# Fitting a nanobody to a Halomonas protein

The target is a plasmid-related protein from Halomonas, or possibly one domain of it.

Target sequence: MKDTKLSLEESLLNKYGPLLTMPQLADLLHRSPDGLRIALQSRQPYTEEINKAKLKIGRRVYFRASQIAELLNSDRLCGDRG

Starting binder, a 120-residue nanobody: QVKLQQSGGGLVQPGGSLRLSCAASESLSSFLAMGWYRQAPGNQRELVATIYIDGDTYYADSVKGRFTISRDNAKNTVYLQMNNLEPGDTAVYYCNLGRASYYGGLENYWGQGTQVTVSS

Co-folded model of the target and the binder:
């Protein structure tokens, strides 16, 4: 096992830093920013998990990249396992 | 213009401890995330630890249980306590503070870097 091989969490955090903007999260999830914004208004299990990672400053929204990475590893955000 | 001043690095024997400091020229409450990265020669820079404005933390697997990130809001300073240091922890360590920009992006500020060397 190579010491320089990064986990999904480490790769995401190194690429984007500790915070994601809405467009960055949308790109990561293969969605448009408007499509993601609309989906996050729904009461679906995966959108509720994404909303828990949200940091809102006035009208601006950011997401904790560490929590998004954890959700990706658990398959709660994408259909990698179904 | 945010300025970050790092201190606390140096040479230490395996098993030793160091505490890194990163003093910001502005209140830490203006930042959403505060963290530490490191880069060894020939390697990609990697995130070591992050503390978010709400207190939530993240640690890379390689440092869990050995490193602790913390902050002192009165001193506008972020700390990285590094215990039980190993030769593999040898790197230049950089602090990073991020905050929201007016245009919906992120502003990232980096410290100057401090060398940590773990050698017997």
């Amino acid at each position: 096992m190579k010491d320089t091989k990064l986990s999904l969490e480490e790769s995401l955090l190194n690429k984007y830093g500790p915070l994601l903007t809405m467009p960055q999260l949308a790109d990561l999830l293969h969605r448009s920013p408007d499509g993601l914004r609309i989906a996050l208004q729904s009461r679906q299990p995966y959108t509720e998990e994404i909303n828990k990672a949200k940091l809102k400053i006035g009208r601006r929204v950011y997401f904790r990249a560490s929590q998004i990475a954890e959700l990706l590893n658990s398959d709660r955000l994408c259909g990698d396992r179904g | 213009q945010v300025k970050l001043q790092q201190s606390g690095g140096g040479l230490v024997q395996p098993g030793g401890s160091l505490r890194l400091s990163c003093a910001a020229s502005e209140s830490l409450s203006s930042f959403l995330a505060m963290g530490w990265y490191r880069q060894a020669p020939g390697n990609q820079r990697e995130l070591v630890a992050t503390i978010y404005i709400d207190g939530d933390t993240y640690y890379a697997d390689s440092v869990k249980g050995r490193f602790t990130i913390s902050r002192d809001n009165a001193k506008n300073t972020v700390y990285l306590q590094m215990n039980n240091l190993e030769p593999g922890d040898t790197a230049v360590y950089y602090c990073n503070l991020g905050r929201a920009s007016y245009y919906g992006g992120l502003e990232n500020y980096w410290g100057q870097g401090t060398q940590v060397t773990v050698s017997s």

The site on the target combines nonpolar and aromatic residues, including Leu13, Pro18, Leu19, Leu55, Ile57 and Tyr62, with charged ones such as Glu9, Arg60 and Arg64. Every mutation is in one of the binder's recognition loops, CDR1 to CDR3, and numbering is sequential along each chain. All structures and effects on binding are a prediction model's estimates, presumably reasonable but not measured.

## Mutant 1

Q: Glutamine goes in place of Tyr52, a CDR2 residue that touches target Pro18, Leu19 and Arg64 and hydrogen-bonds to Ser66 and the Pro18 backbone. What is the consequence for binding?

A: Reduced binding is predicted. No reliable pose emerges, perhaps because glutamine lacks the ring's broad packing surface.

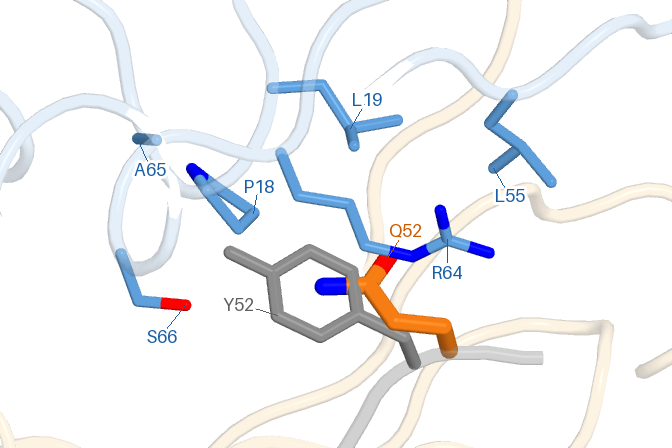
Glutamine (orange) in place of Tyr52 (gray), with target residues including Pro18, Leu19 and Arg64 in blue. Each close-up shows one of several predicted models, with close polar atoms joined by dashes; some don't hold up in repeat predictions, and the text doesn't count them.

## Mutant 2

Q: Leu106 in CDR3 rests against target Leu19, Thr21 and Tyr62. With asparagine in its place, is binding stronger or weaker?

A: Weaker, the model suggests, and the binder's placement becomes uncertain. A polar amide probably suits this largely nonpolar patch poorly.

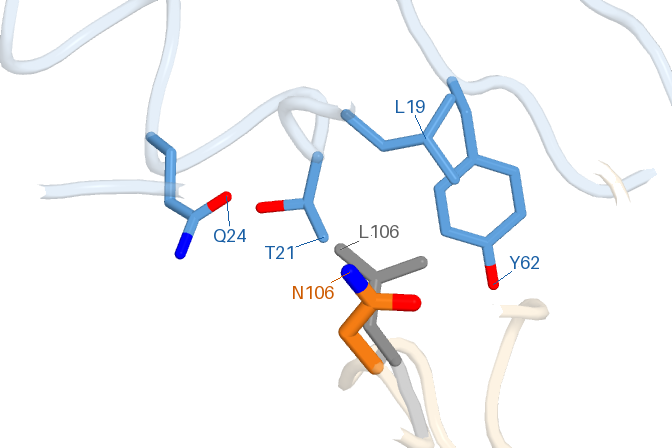
Asparagine in place of Leu106, overlaid on the parent's pose, with target Leu19, Thr21 and Tyr62.

## Mutant 3

Q: Leu32 in CDR1 contacts target Leu19, Ile57 and Tyr62. Does phenylalanine in its place make a weaker or stronger partner?

A: Weaker, by prediction. There is no dependable structure to inspect, but the rigid ring may be too bulky here.

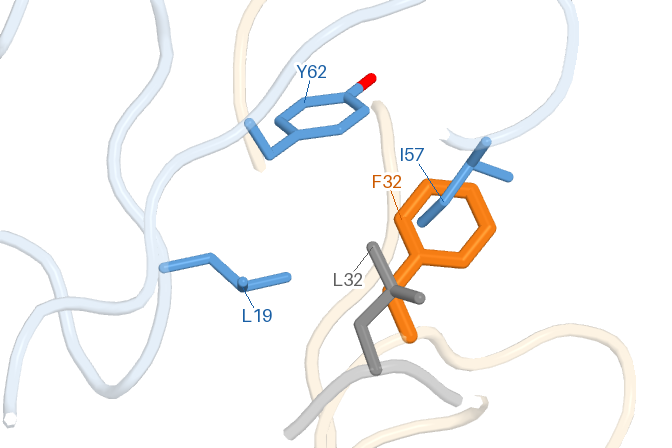
Phenylalanine in place of Leu32, with target Leu19, Ile57 and Tyr62.

## Mutant 4

Q: Does methionine in place of Leu32, at that same nonpolar patch, affect binding?

A: It seems to: predicted binding weakens. The model settles on no convincing pose, so contacts cannot explain the loss.

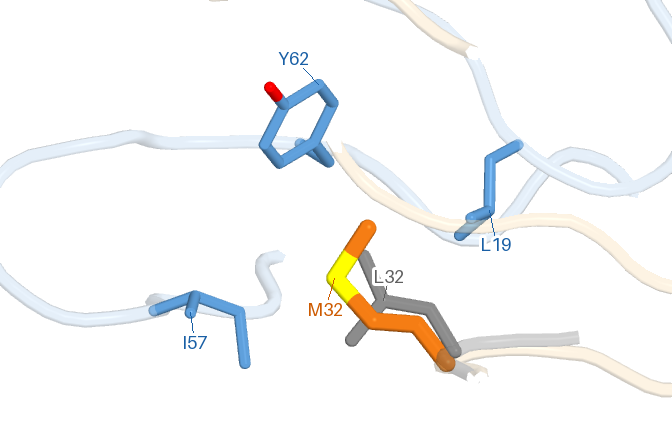
Methionine in place of Leu32, with target Leu19, Ile57 and Tyr62.

## Mutant 5

Q: Ala100 in CDR3 lies against target Tyr62. True or false: leucine in its place would favor binding?

A: False; it is expected to disfavor binding. The pose is unresolved, and there may be too little room for leucine.

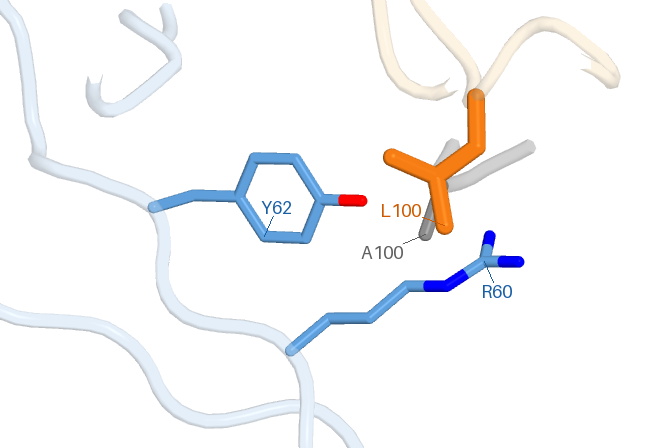
Leucine in place of Ala100, with target Arg60 and Tyr62.

## Mutant 6

Q: Gly98 in CDR3 makes no lasting contact with the target. Does isoleucine in its place improve the fit?

A: Yes, predicted binding improves greatly. Ile98 reaches target Pro18 and Leu19, plausibly burying nonpolar surface that glycine cannot cover, and it may also stiffen the loop. This mutant becomes the parent sequence, the base for further mutation.

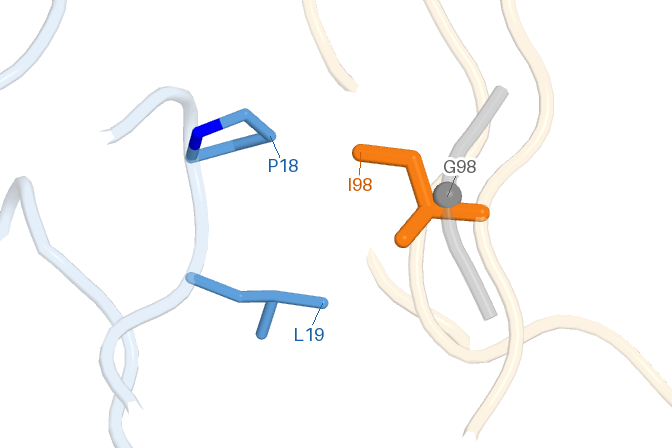
Isoleucine in place of Gly98, with target Pro18 and Leu19.

## Mutant 7

Q: With Ile98 present, binder Leu32 still touches target Leu19, Ile57 and Tyr62. What does methionine in its place do to binding now?

A: Computed binding is about unaltered, so leucine stays. Met32 keeps those contacts and adds target Leu55. The contrast with mutant 4 suggests that a better-anchored binder tolerates this flexible side chain more readily.

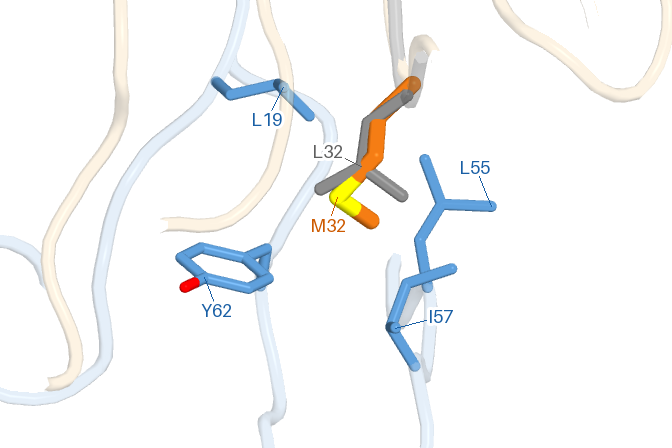
Methionine in place of Leu32, with target Leu19, Leu55, Ile57 and Tyr62.

## Mutant 8

Q: Binder Tyr52 lies on target Pro18, Leu19 and Arg64, hydrogen-bonding to the Pro18 backbone. With serine in its place, is binding stronger or weaker?

A: Weaker, according to the model. The binder adopts a different pose, with Ser52 against target Leu55 and Ile57. A hydroxyl without the ring seems unable to hold the original arrangement.

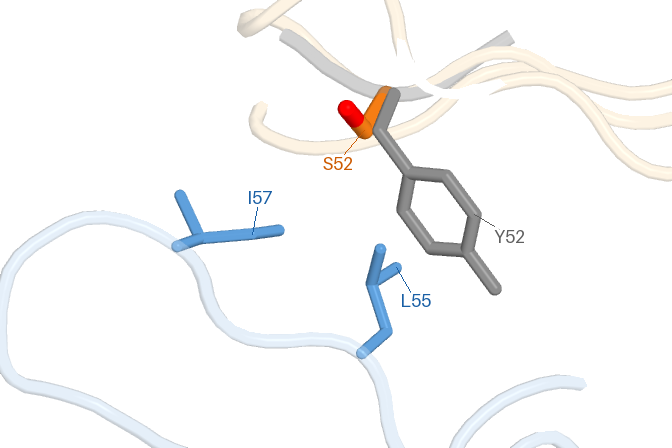
Serine in place of Tyr52, with the parent overlaid on the new pose beside target Leu55 and Ile57.

## Mutant 9

Q: Ala33 in CDR1 touches target Pro18 and Leu19. Does valine in its place make a weaker or stronger partner?

A: Much weaker, by prediction. Val33 meets the same residues, while binder Ile98 loses target Leu19. The branched side chain may crowd a space that alanine already fills.

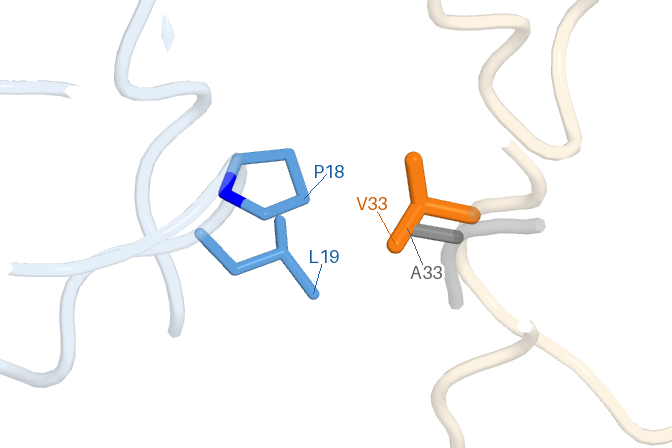
Valine in place of Ala33, with target Pro18 and Leu19.

## Mutant 10

Q: Phenylalanine in place of Tyr52 keeps the ring and removes the hydroxyl that bonds to the backbone of target Pro18. Does this affect binding?

A: It seems to: predicted binding improves. Phe52 retains target Pro18, Leu19 and Arg64, and both it and binder Ile53 gain target Leu55, although binder Ile98 loses target Leu19. The added nonpolar packing apparently outweighs the hydrogen bond. Phe52 joins Ile98 in the parent sequence.

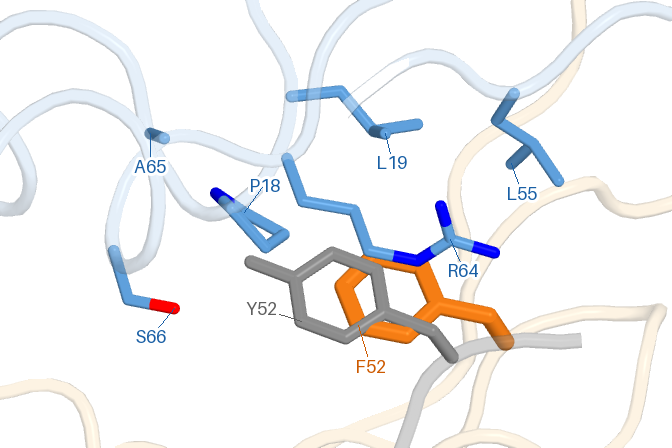
Phenylalanine in place of Tyr52, with target Pro18, Leu19, Leu55 and Arg64.

## Mutant 11

Q: Binder Phe52 sits among target Pro18, Leu19, Leu55 and Arg64. True or false: aspartate in its place would favor binding?

A: False; it is predicted to disfavor binding sharply. Asp52 forms a salt bridge with target Arg64, but the ring's packing disappears. Among other shifts, binder Leu47 leaves target Pro18, and binder Asp56 loses its hydrogen bond to target Gln67. A charge pair seems a poor trade for buried nonpolar surface.

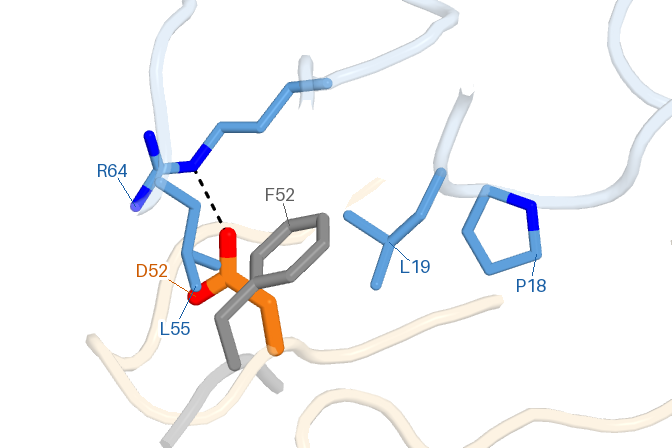
Aspartate in place of Phe52, with target Pro18, Leu19, Leu55 and Arg64.

## Mutant 12

Q: Binder Leu106 touches target Leu19, Thr21 and Tyr62. Does isoleucine in its place improve complementarity?

A: No, modelled binding is essentially unchanged, and leucine stays. Ile106 keeps only target Tyr62, and binder Ala33 loses target Leu19. Given the asparagine result, nonpolar character may matter more here than exact shape.

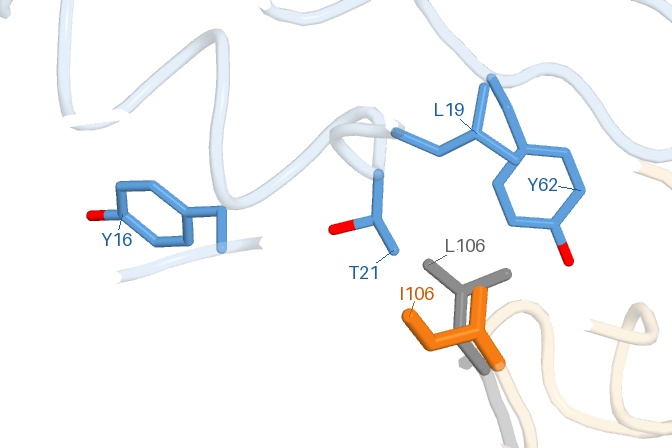
Isoleucine in place of Leu106, with target Leu19, Thr21 and Tyr62.

## Mutant 13

Q: Isoleucine goes in place of Leu32, which contacts target Leu19, Ile57 and Tyr62. What is the consequence for binding?

A: Enhanced binding is predicted. Ile32 keeps target Leu19 and Tyr62 and trades Ile57 for Leu55, while binder Ala33 and Ala100 lose target Leu19 and Arg60, respectively. Branching nearer the backbone may fit this patch better, though the contacts alone do not establish why. Ile32 enters the parent sequence.

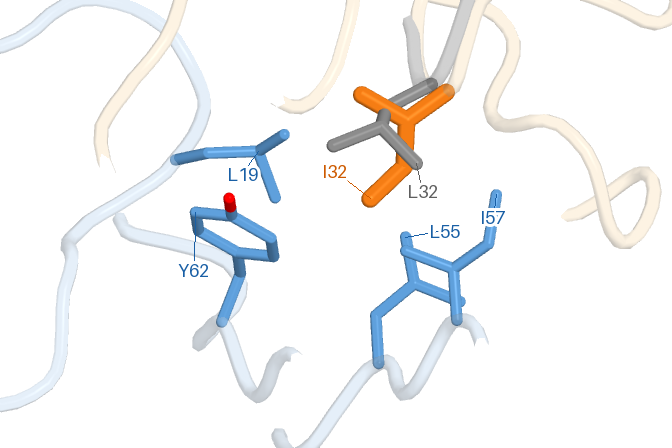
Isoleucine in place of Leu32, with target Leu19, Leu55, Ile57 and Tyr62.

## Mutant 14

Q: Tyr103 in CDR3 has no consistent partner on the target. With glycine in its place, is binding stronger or weaker?

A: Neither; the predictions are about equal, and tyrosine stays. Glycine finds no steady partner either, so the ring probably contributes little to the interface.

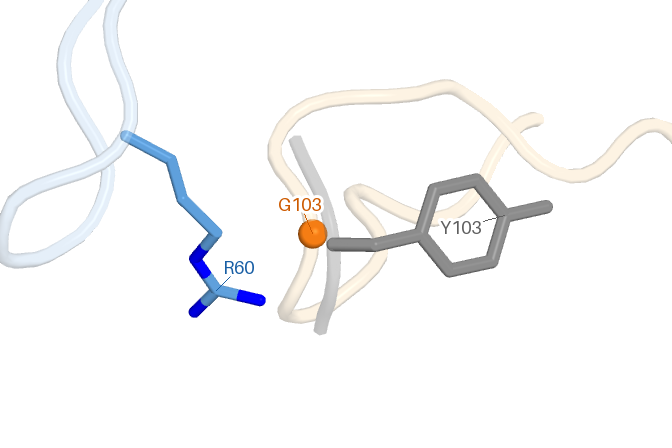
Glycine in place of Tyr103, with target Arg60.

## Mutant 15

Q: Tyr58 in CDR2 hydrogen-bonds to target Glu9 and rests on Leu13 and Ser66. Does aspartate in its place make a weaker or stronger partner?

A: Weaker, in the model. Asp58 hydrogen-bonds to target Ser66, but gives up Leu13 and brings a negative charge near Glu9. Lost packing and repulsion may both contribute.

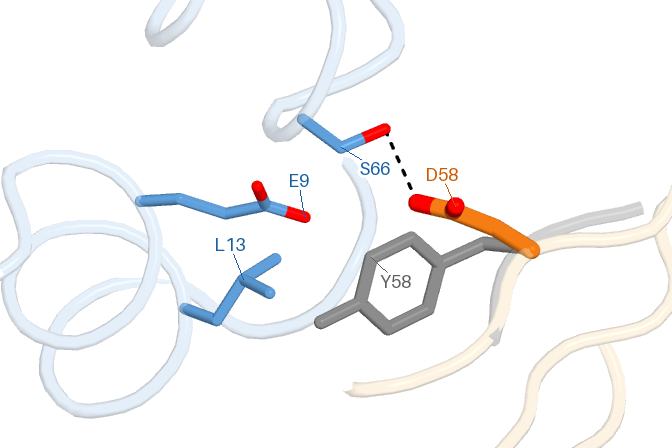
Aspartate in place of Tyr58, with target Glu9, Leu13 and Ser66.

## Mutant 16

Q: Does proline in place of Tyr58, beside the same target residues, affect binding?

A: It seems to: computed binding weakens. Pro58 only grazes target Ser66. Binder Ala100 regains target Arg60, but binder Phe52 loses target Leu55, and hydrogen bonds to target Gln67 and Tyr62 are lost. Since an uncharged replacement also hurts, the tyrosine's own contacts probably matter.

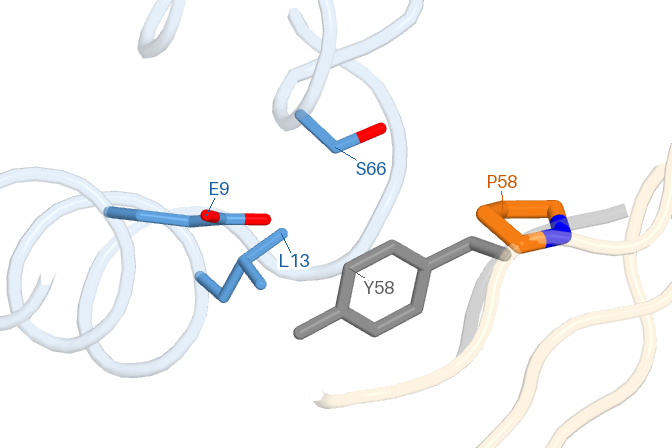
Proline in place of Tyr58, with target Glu9, Leu13 and Ser66.

## Mutant 17

Q: Ser101 in CDR3 makes a backbone hydrogen bond with target Arg60. True or false: threonine in its place would favor binding?

A: False; predicted binding is about the same, and serine stays. Thr101 keeps the bond, though binder Gly104 loses its backbone bond with target Tyr62. A main-chain interaction presumably depends little on so modest a side-chain change.

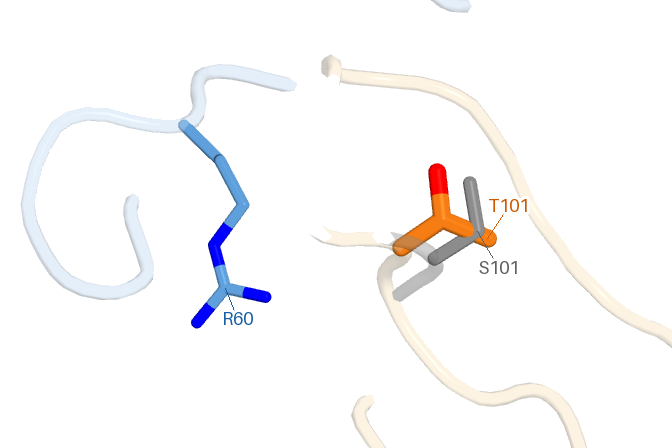
Threonine in place of Ser101, with target Arg60.

## What this target wants

The best design carries isoleucine in place of Leu32, phenylalanine in place of Tyr52 and isoleucine in place of Gly98. It is predicted to bind far better than the starting nanobody, with a confidently modelled interface.

Final sequence: QVKLQQSGGGLVQPGGSLRLSCAASESLSSFIAMGWYRQAPGNQRELVATIFIDGDTYYADSVKGRFTISRDNAKNTVYLQMNNLEPGDTAVYYCNLIRASYYGGLENYWGQGTQVTVSS

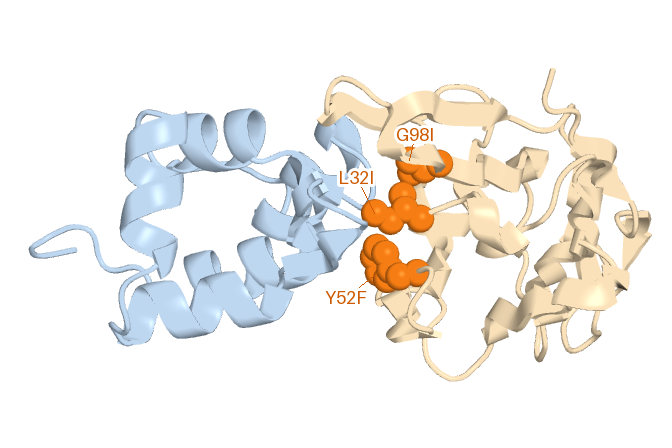
The final complex, with the target pale blue, the binder pale orange, and binder Ile32, Phe52 and Ile98 as orange spheres.

The predictions favor well-fitted nonpolar side chains over target Pro18, Leu19, Leu55 and Tyr62. On the binder, that means isoleucine at 98, which brings the largest gain, along with phenylalanine at 52, isoleucine at 32, and leucine or isoleucine at 106. They also favor keeping binder Tyr58 against target Glu9, Leu13 and Ser66.

Polar contacts complete the modelled interface. Binder Asp54 and Asp56, neither tested by mutation, form salt bridges with target Arg64, and CDR3 makes backbone hydrogen bonds with target Arg60 and Tyr62.

The predictions argue against enlarging binder Ala33 or Ala100, putting phenylalanine at 32, making 106 polar, or removing the ring at 52 or 58, even in exchange for a new salt bridge or hydrogen bond.